# Redesigning a minibinder for a TNase-like protein

The target is a TNase-like domain-containing protein from Synechococcales.

Target sequence: MTVWLALALAPLLAQANAATVLSVGDGDSLRLRRGDTQLKVRLACIDAPELRQRPEGERARQALQALLPVGSGVAVRRLATDRYGREVVELSHRGRNVNQALVARGAAFVYWAYIRGCDRQTYGRLETQARLQRLGVWATPGGLLRPWELRARSRR

Starting binder: QLPELTAEDYYYMAYEKFLQRKLEEYYAENGDGEDGYNPFLSDEDVDEFLLDALEEFEERMRRRR

A model of the two together, with the target as the first chain:
Amino acid sequence: MTVWLALALAPLLAQANAATVLSVGDGDSLRLRRGDTQLKVRLACIDAPELRQRPEGERARQALQALLPVGSGVAVRRLATDRYGREVVELSHRGRNVNQALVARGAAFVYWAYIRGCDRQTYGRLETQARLQRLGVWATPGGLLRPWELRARSRR
Amino acid sequence: QLPELTAEDYYYMAYEKFLQRKLEEYYAENGDGEDGYNPFLSDEDVDEFLLDALEEFEERMRRRR
């Protein structure tokens, strides 16, 4: 009498939603190639320091570059296309949500006016944890001047 | 287990709640946009809305002192 325990796991086929990183512009902007199309993308639900906010702006760009080296494959979850022709997206690399990773490191703020379509509870928790650990933008007392505040005040 | 919250933490948490109410009012007056995302706001309009909300919150906190 022979007992065979065979557990066959069918491989999970990855859905082809992949793109390739072409360049990183700043901490929340990059260009991707998907098939024969180039995409300008804006990372959804976050707002990274402007490059002119030194040194935090360059540090945020470098954090994104480290997560997504040029040539990396990413999975794209599109939330919208904005008025400027940018794809507003969450990106995943090796099963990790890149937008969330930037918040967790204090490389970007949650962009609350644009949080719809993202996991509000998870983004809020990650930001709170980065703040309590004084990471990145939170090393400055009260946090760095918000990028959206800087932009708005500059126009007034 | 969470670290002990500071006055700075409570200030930020209160601003977030205030901001959420302002956003809900905006959507009630202006609609939810396509698929519940906010596609009709430009980045500039969003940033101005956030700054206006921040200034209003700061004024309310001053009046409570």
């Amino acid at each position: 009498m022979t007992v065979w325990l065979a557990l066959a796991l069918a491989p999970l086929l990855a859905q082809a939603n992949a793109a390739t990183v072409l360049s990183v512009g700043d901490g929340d902007s990059l260009r991707l190639r998907r098939g024969d199309t180039q995409l300008k993308v804006r990372l959804a639900c976050i707002d990274a320091p402007e490059l002119r906010q030194r040194p935090e702006g360059e540090r945020a760009r470098q954090a994104l570059q480290a997560l997504l080296p040029v040539g990396s494959g990413v999975a794209v979850r599109r939330l919208a296309t904005d008025r400027y022709g940018r794809e507003v997206v969450e990106l995943s690399h090796r099963g990790r949500n890149v937008n969330q990773a930037l918040v967790a490191r204090g490389a970007a703020f949650v962009y609350w006016a644009y949080i719809r379509g993202c996991d509000r509870q998870t983004y809020g928790r990650l930001e709170t944890q980065a703040r309590l650990q004084r990471l990145g933008v939170w090393a400055t007392p009260g946090g760095l001047l918000r990028p959206w505040e800087l932009r708005a005040r500059s126009r007034r | 287990q969470l670290p002990e919250l500071t006055a700075e933490d409570y200030y930020y948490m209160a601003y977030e709640k205030f901001l959420q109410r302002k956003l809900e009012e905006y959507y009630a007056e202006n609609g939810d946009g396509e698929d519940g995302y906010n596609p009709f706001l430009s980045d500039e309009d969003v940033d101005e809305f956030l700054l206006d909300a921040l200034e209003e919150f700061e004024e309310r906190m001053r009046r409570r002192r």

All structures and binding effects described here are computed, not measured.

## Phe40His + Glu48Trp

Problem: Does Phe40His + Glu48Trp gain or lose affinity against the starting binder, our first baseline?

Solution: It loses heavily in predicted affinity. Originally, Phe40's backbone hydrogen-bonds to target Arg83, and Glu48 forms a salt bridge with target Arg156. The candidate has no reliable bound structure, and neither change can be blamed individually.

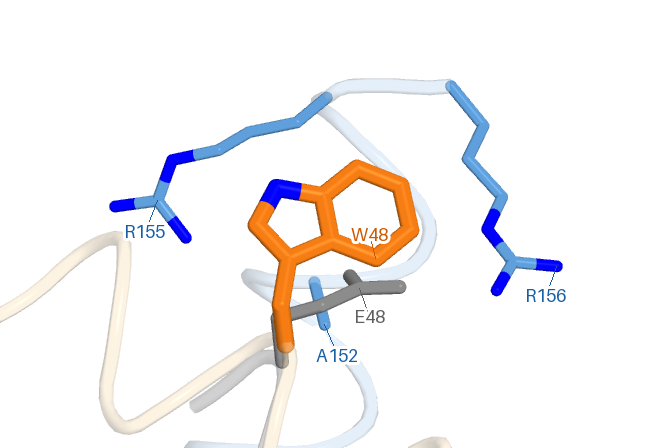
Glu48Trp, with the old side chain gray, the new one orange, and target Ala152, Arg155 and Arg156 blue. Each close-up shows one of several predicted models, with close polar atoms joined by dashes; the discussion ignores those that don't recur across predictions.

## Glu16Arg

Problem: How does Glu16Arg affect binding?

Solution: Positively, by prediction. In the binder's first helix, Glu16 sits near the similarly negative target Glu127, whereas Arg16 rests against target Trp112. Less repulsion and added packing probably both help. This becomes the baseline.

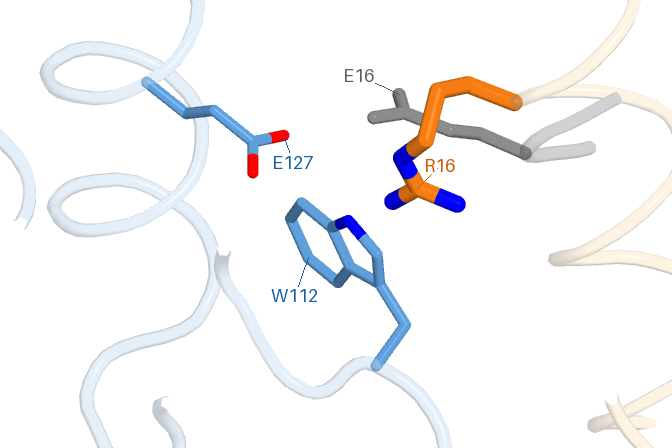
Glu16Arg with target Trp112 and Glu127.

## Leu23Met + Leu50Ile

Problem: Relative to the baseline, does Leu23Met + Leu50Ile lose or gain affinity?

Solution: Predicted affinity falls sharply. In the first helix, Met23 keeps target Ala113 but loses Trp112. In the second, Ile50 retains leucine's contacts with target Tyr111, Ala113 and Trp148. Side-chain shape may matter at either position.

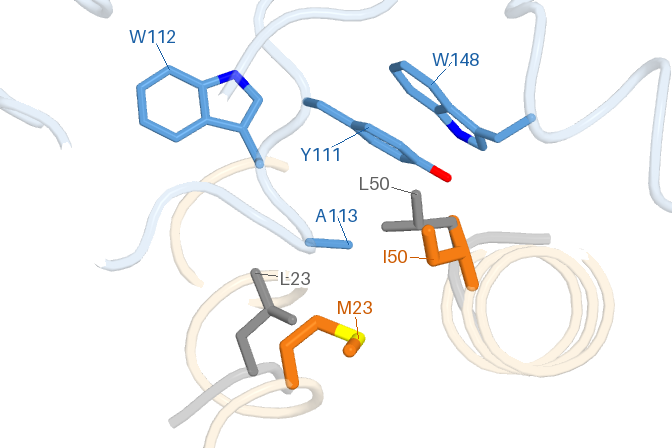
Leu23Met + Leu50Ile with target Tyr111, Trp112, Ala113 and Trp148.

## Leu5Met

Problem: What's the call on Leu5Met: keep, cut or indifferent?

Solution: Cut; modelled binding worsens. Either residue at this loop position touches target Leu132, and binder Pro3 even gains target Gln133. The contacts don't explain the decline.

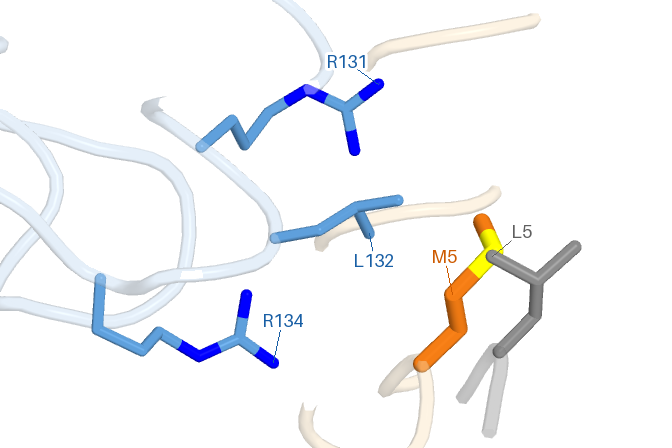
Leu5Met with target Arg131, Leu132 and Arg134.

## Glu8Ile + Leu19Ser

Problem: Would Glu8Ile + Leu19Ser be worth keeping?

Solution: No, predicted binding declines. In the first helix, Ile8 still touches target Gly142 but loses glutamate's hydrogen bond to that backbone and its contact with target Pro141. Small, polar Ser19 gives up leucine's packing against target Trp112. Either change could be responsible.

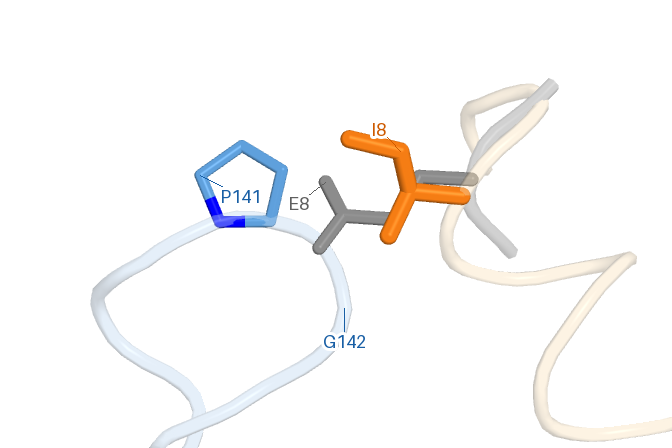
Glu8Ile with target Pro141 and Gly142, the old binder overlaid on the new pose.

## Phe40Gly

Problem: Does the Phe40Gly candidate gain or lose affinity?

Solution: It is predicted to lose affinity. In the baseline, Phe40 reaches from the loop between the helices to target Ala113, while glycine makes no lasting contact. Binder Asp43 also loses its salt bridge to target Arg86. Lost packing and a floppier loop are plausible causes.

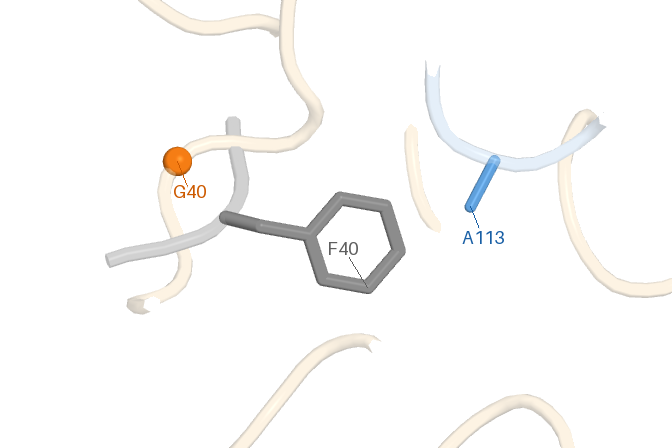
Phe40Gly with target Ala113.

## Leu51Glu

Problem: How does binding respond to Leu51Glu?

Solution: Very negatively, in the prediction. From the second helix, Leu51 lies against target Glu149, Ala152, Arg153 and Arg156. With glutamate, no dependable pose emerges. Despite its charges, this patch seems to prefer a hydrophobic partner for the carbon portions of its side chains.

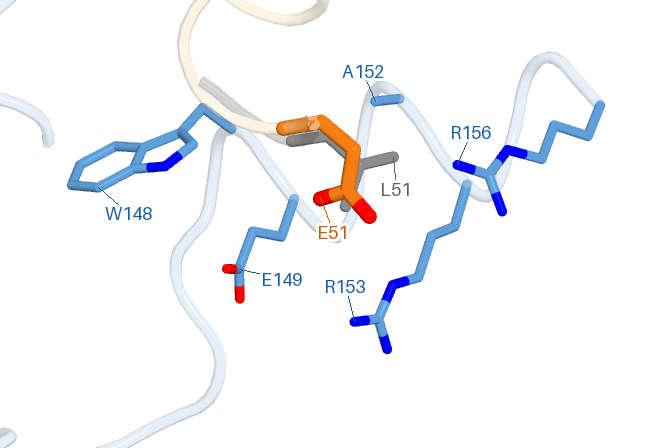
Leu51Glu with target Trp148, Glu149, Ala152, Arg153 and Arg156.

## Leu50Thr

Problem: Compared with the baseline, does Leu50Thr lose or gain affinity?

Solution: It loses computed affinity. Leucine spans target Tyr111, Ala113 and Trp148, but threonine reaches only Trp148. Binder Tyr27 also loses its hydrogen bond to the target's Ala113 backbone. Threonine is probably too short and polar for this hydrophobic patch.

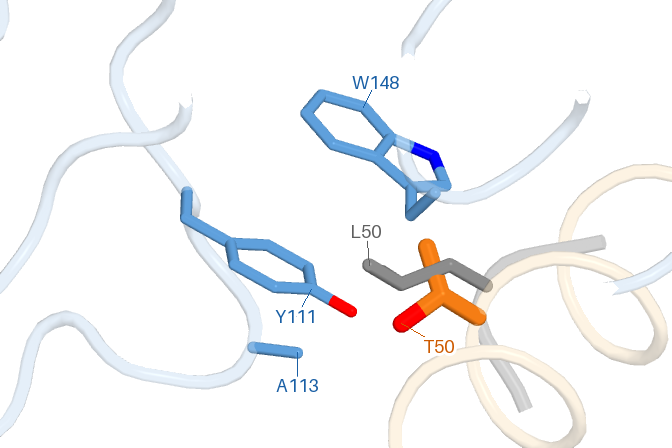
Leu50Thr with target Tyr111, Ala113 and Trp148.

## Glu8Arg

Problem: Keep, cut or indifferent on Glu8Arg?

Solution: Cut; predicted binding is far worse. Arginine still touches target Pro141 and Gly142, without glutamate's hydrogen bond. Farther away, binder Glu55 loses its salt bridge to target Arg153. Positive charge here may suit this arginine-rich target poorly, though the local contacts hardly explain so large a drop.

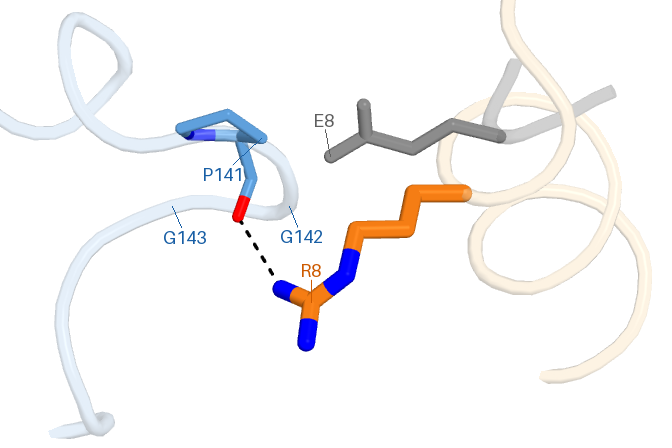
Glu8Arg with target Pro141, Gly142 and Gly143.

## Asp43Glu + Leu50Tyr

Problem: If adopted, would Asp43Glu + Leu50Tyr earn its place?

Solution: No, modelled binding declines. In the second helix, Glu43 keeps aspartate's salt bridge to target Arg86 and adds others to Arg42 and Arg151, but leaves target Tyr84 and approaches the target's negative Asp47. Tyr50 keeps leucine's partners and hydrogen-bonds to the target backbone at Trp112 and Ala113, while binder Leu19 loses Trp112. The added bonds may not repay the disturbed packing.

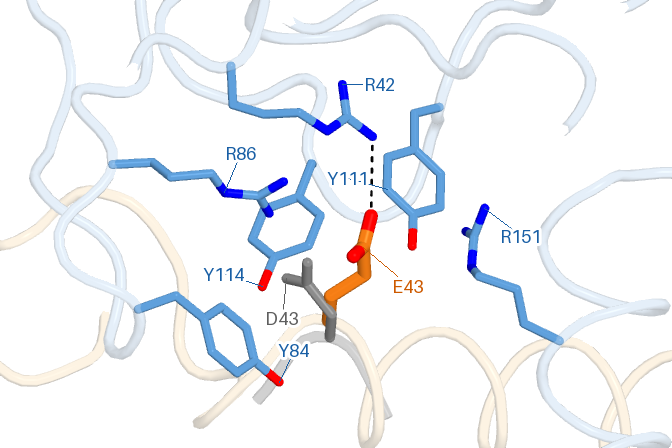
Asp43Glu with target Arg42, Tyr84, Arg86, Tyr111, Tyr114 and Arg151.

## Val46Ala + Leu51Glu

Problem: Does Val46Ala + Leu51Glu gain or lose affinity?

Solution: It suffers a large predicted loss. In the second helix, shrinking Val46 preserves contact with target Tyr114 but not Tyr111. Glu51 pairs with target Arg156, yet sits near the target's negative Glu149, and binder Glu48 and Asp52 lose their own bridges to Arg156. Given its earlier result alone, Leu51Glu may be enough to explain this.

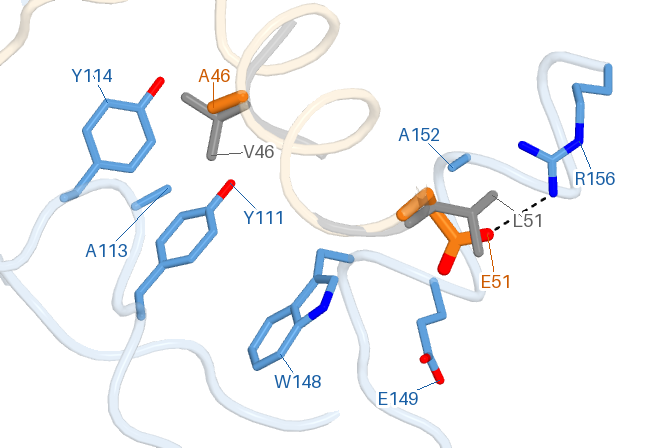
Val46Ala + Leu51Glu with target residues including Tyr111, Tyr114, Glu149 and Arg156.

## Asn38Glu

Problem: How is binding affected by Asn38Glu?

Solution: It is expected to weaken greatly. Loop residue Asn38 nestles against target Tyr114, which glutamate only grazes. A compact, neutral side chain may fit better, but with other contacts gained, the size of the loss is unexplained.

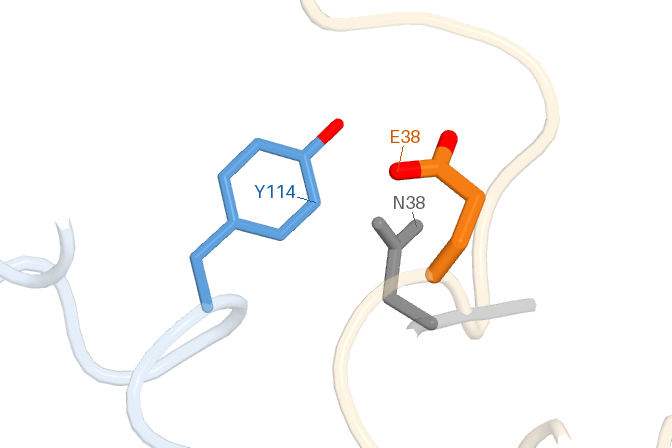
Asn38Glu with target Tyr114.

## Glu24Trp

Problem: Against the baseline, does Glu24Trp lose or gain affinity?

Solution: Computed affinity drops steeply. Neither residue at this first-helix position holds a steady contact with the target, so the interface offers no explanation.

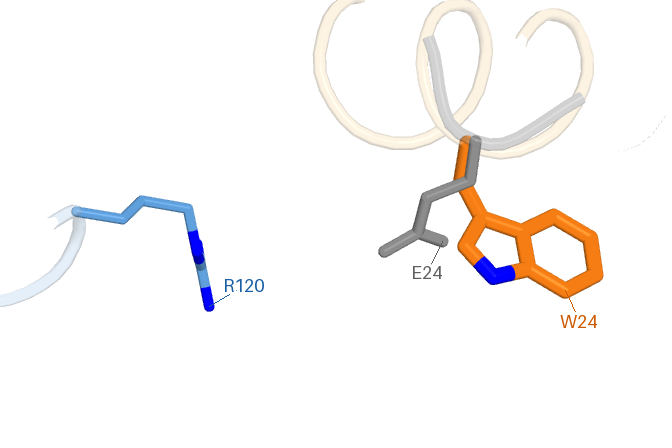
Glu24Trp with target Arg120.

## Met13Trp

Problem: Is Met13Trp a keep, a cut or a toss-up?

Solution: A cut; predicted binding worsens. Met13, in the first helix, brushes target Arg131, while tryptophan finds no stable partner. Binder Tyr12 trades its hydrogen bond to target Glu127 for others, and binder Asp9 loses target Arg134. The bulky ring may unsettle its neighbors.

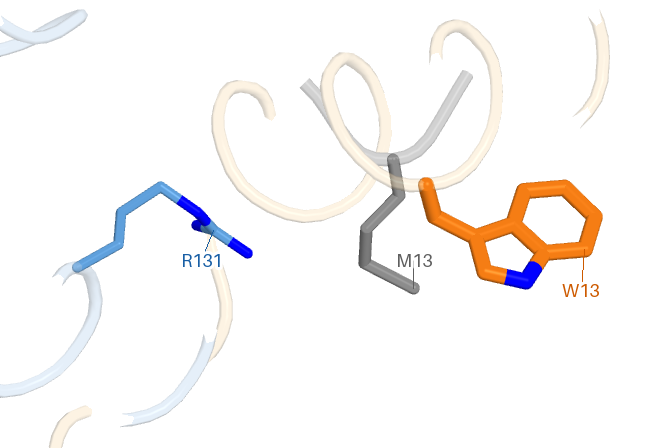
Met13Trp with target Arg131.

## Leu41Lys + Glu48Leu

Problem: Is Leu41Lys + Glu48Leu worth adopting?

Solution: Not especially; modelled binding barely moves, and the baseline stays. Loop position 41 only skims target Arg83 either way. Leu48 gives up the salt bridge to target Arg156, suggesting that bridge is dispensable, though new packing elsewhere may compensate.

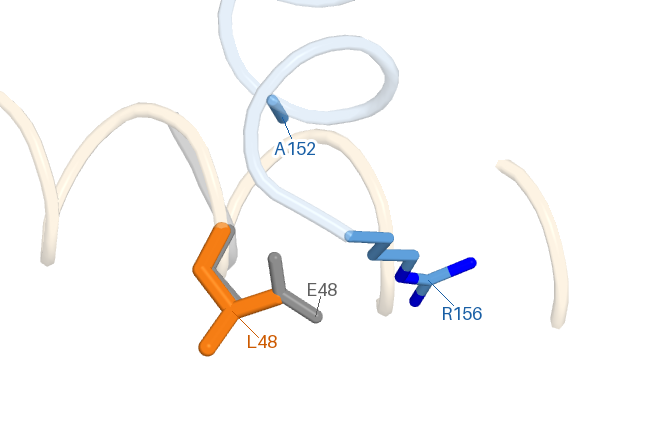
Glu48Leu with target Ala152 and Arg156.

## Glu8Ala + Leu50Met

Problem: Does Glu8Ala + Leu50Met gain or lose affinity?

Solution: It gains predicted affinity and becomes the baseline. Ala8 keeps target Pro141 but loses Gly142, and Met50 keeps target Ala113 and Trp148 but loses Tyr111. Binder Tyr37 and Asp47 gain packing against target Arg116 and Arg151, respectively, but they also do so in candidates that fail to improve. Flexible methionine may fit more comfortably, although neither change can claim the credit alone.

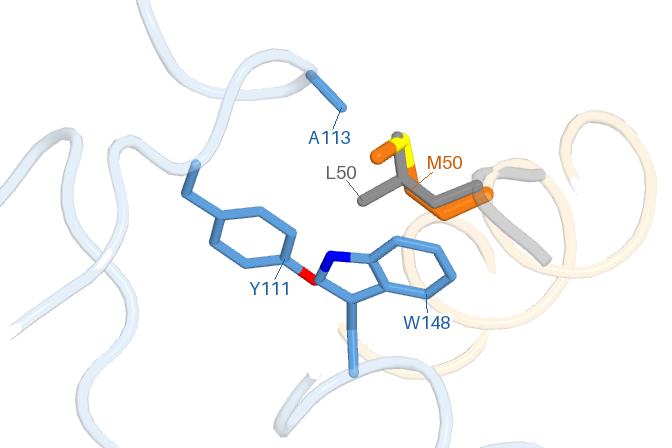
Leu50Met with target Tyr111, Ala113 and Trp148.

## Asp43Glu

Problem: How does Asp43Glu alone affect binding?

Solution: Hardly at all, by prediction, so Asp43 stays. Glutamate keeps target Arg86, gains Arg42 and Tyr111, and escapes the target's negative Asp82, but gives up target Tyr84 and Tyr114. The trades appear to cancel. This hints that Leu50Tyr drives the earlier pair's decline, though the baselines differ.

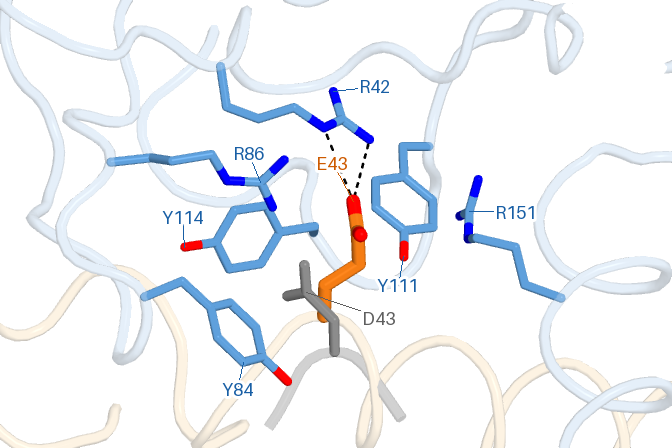
Asp43Glu with target Arg42, Tyr84, Arg86, Tyr111, Tyr114 and Arg151.

## What this target wants

The best design carries Glu8Ala + Glu16Arg + Leu50Met and is predicted to bind far better than the start, with a confidently modelled interface.

Final binder: QLPELTAADYYYMAYRKFLQRKLEEYYAENGDGEDGYNPFLSDEDVDEFMLDALEEFEERMRRRR

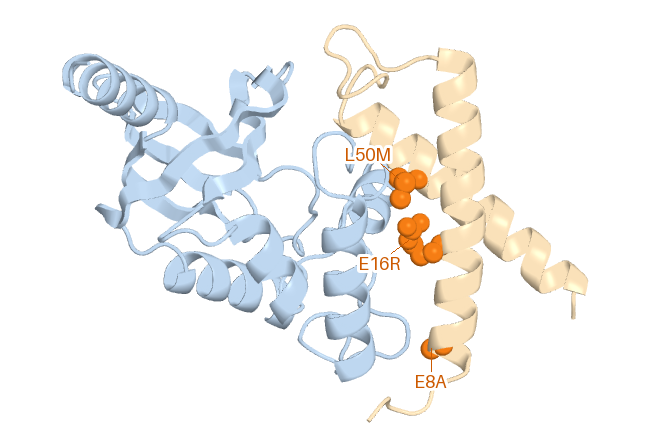
The final complex, with the target pale blue, the binder pale orange and side chains that differ from the start as orange spheres.

The predictions favor a hydrophobic center, with binder Leu19, Leu23, Phe40, Val46 and Met50 covering target Tyr111 through Tyr114 and Trp148. Position 50 fares best with leucine or methionine, and position 51 prefers leucine to glutamate. In the binder's loop, aromatic Tyr37 and neutral Asn38 meet target Tyr114.

Around that center, binder Asp9, Asp32, Asp43, Asp47, Asp52 and Glu55 pair with target arginines. Position 43 accepts either acid, and the acid at 48 appears optional. Charge preferences are local: position 16 favors arginine over a glutamate facing target Glu127, while position 8 accommodates glutamate or alanine but fares badly with arginine.

The predictions argue against shrinking the central hydrophobic residues, or placing glutamate at 38 or 51, methionine at 5, or tryptophan at 13 or 24. They also caution against trusting an extra salt bridge or hydrogen bond when it comes at the cost of existing packing.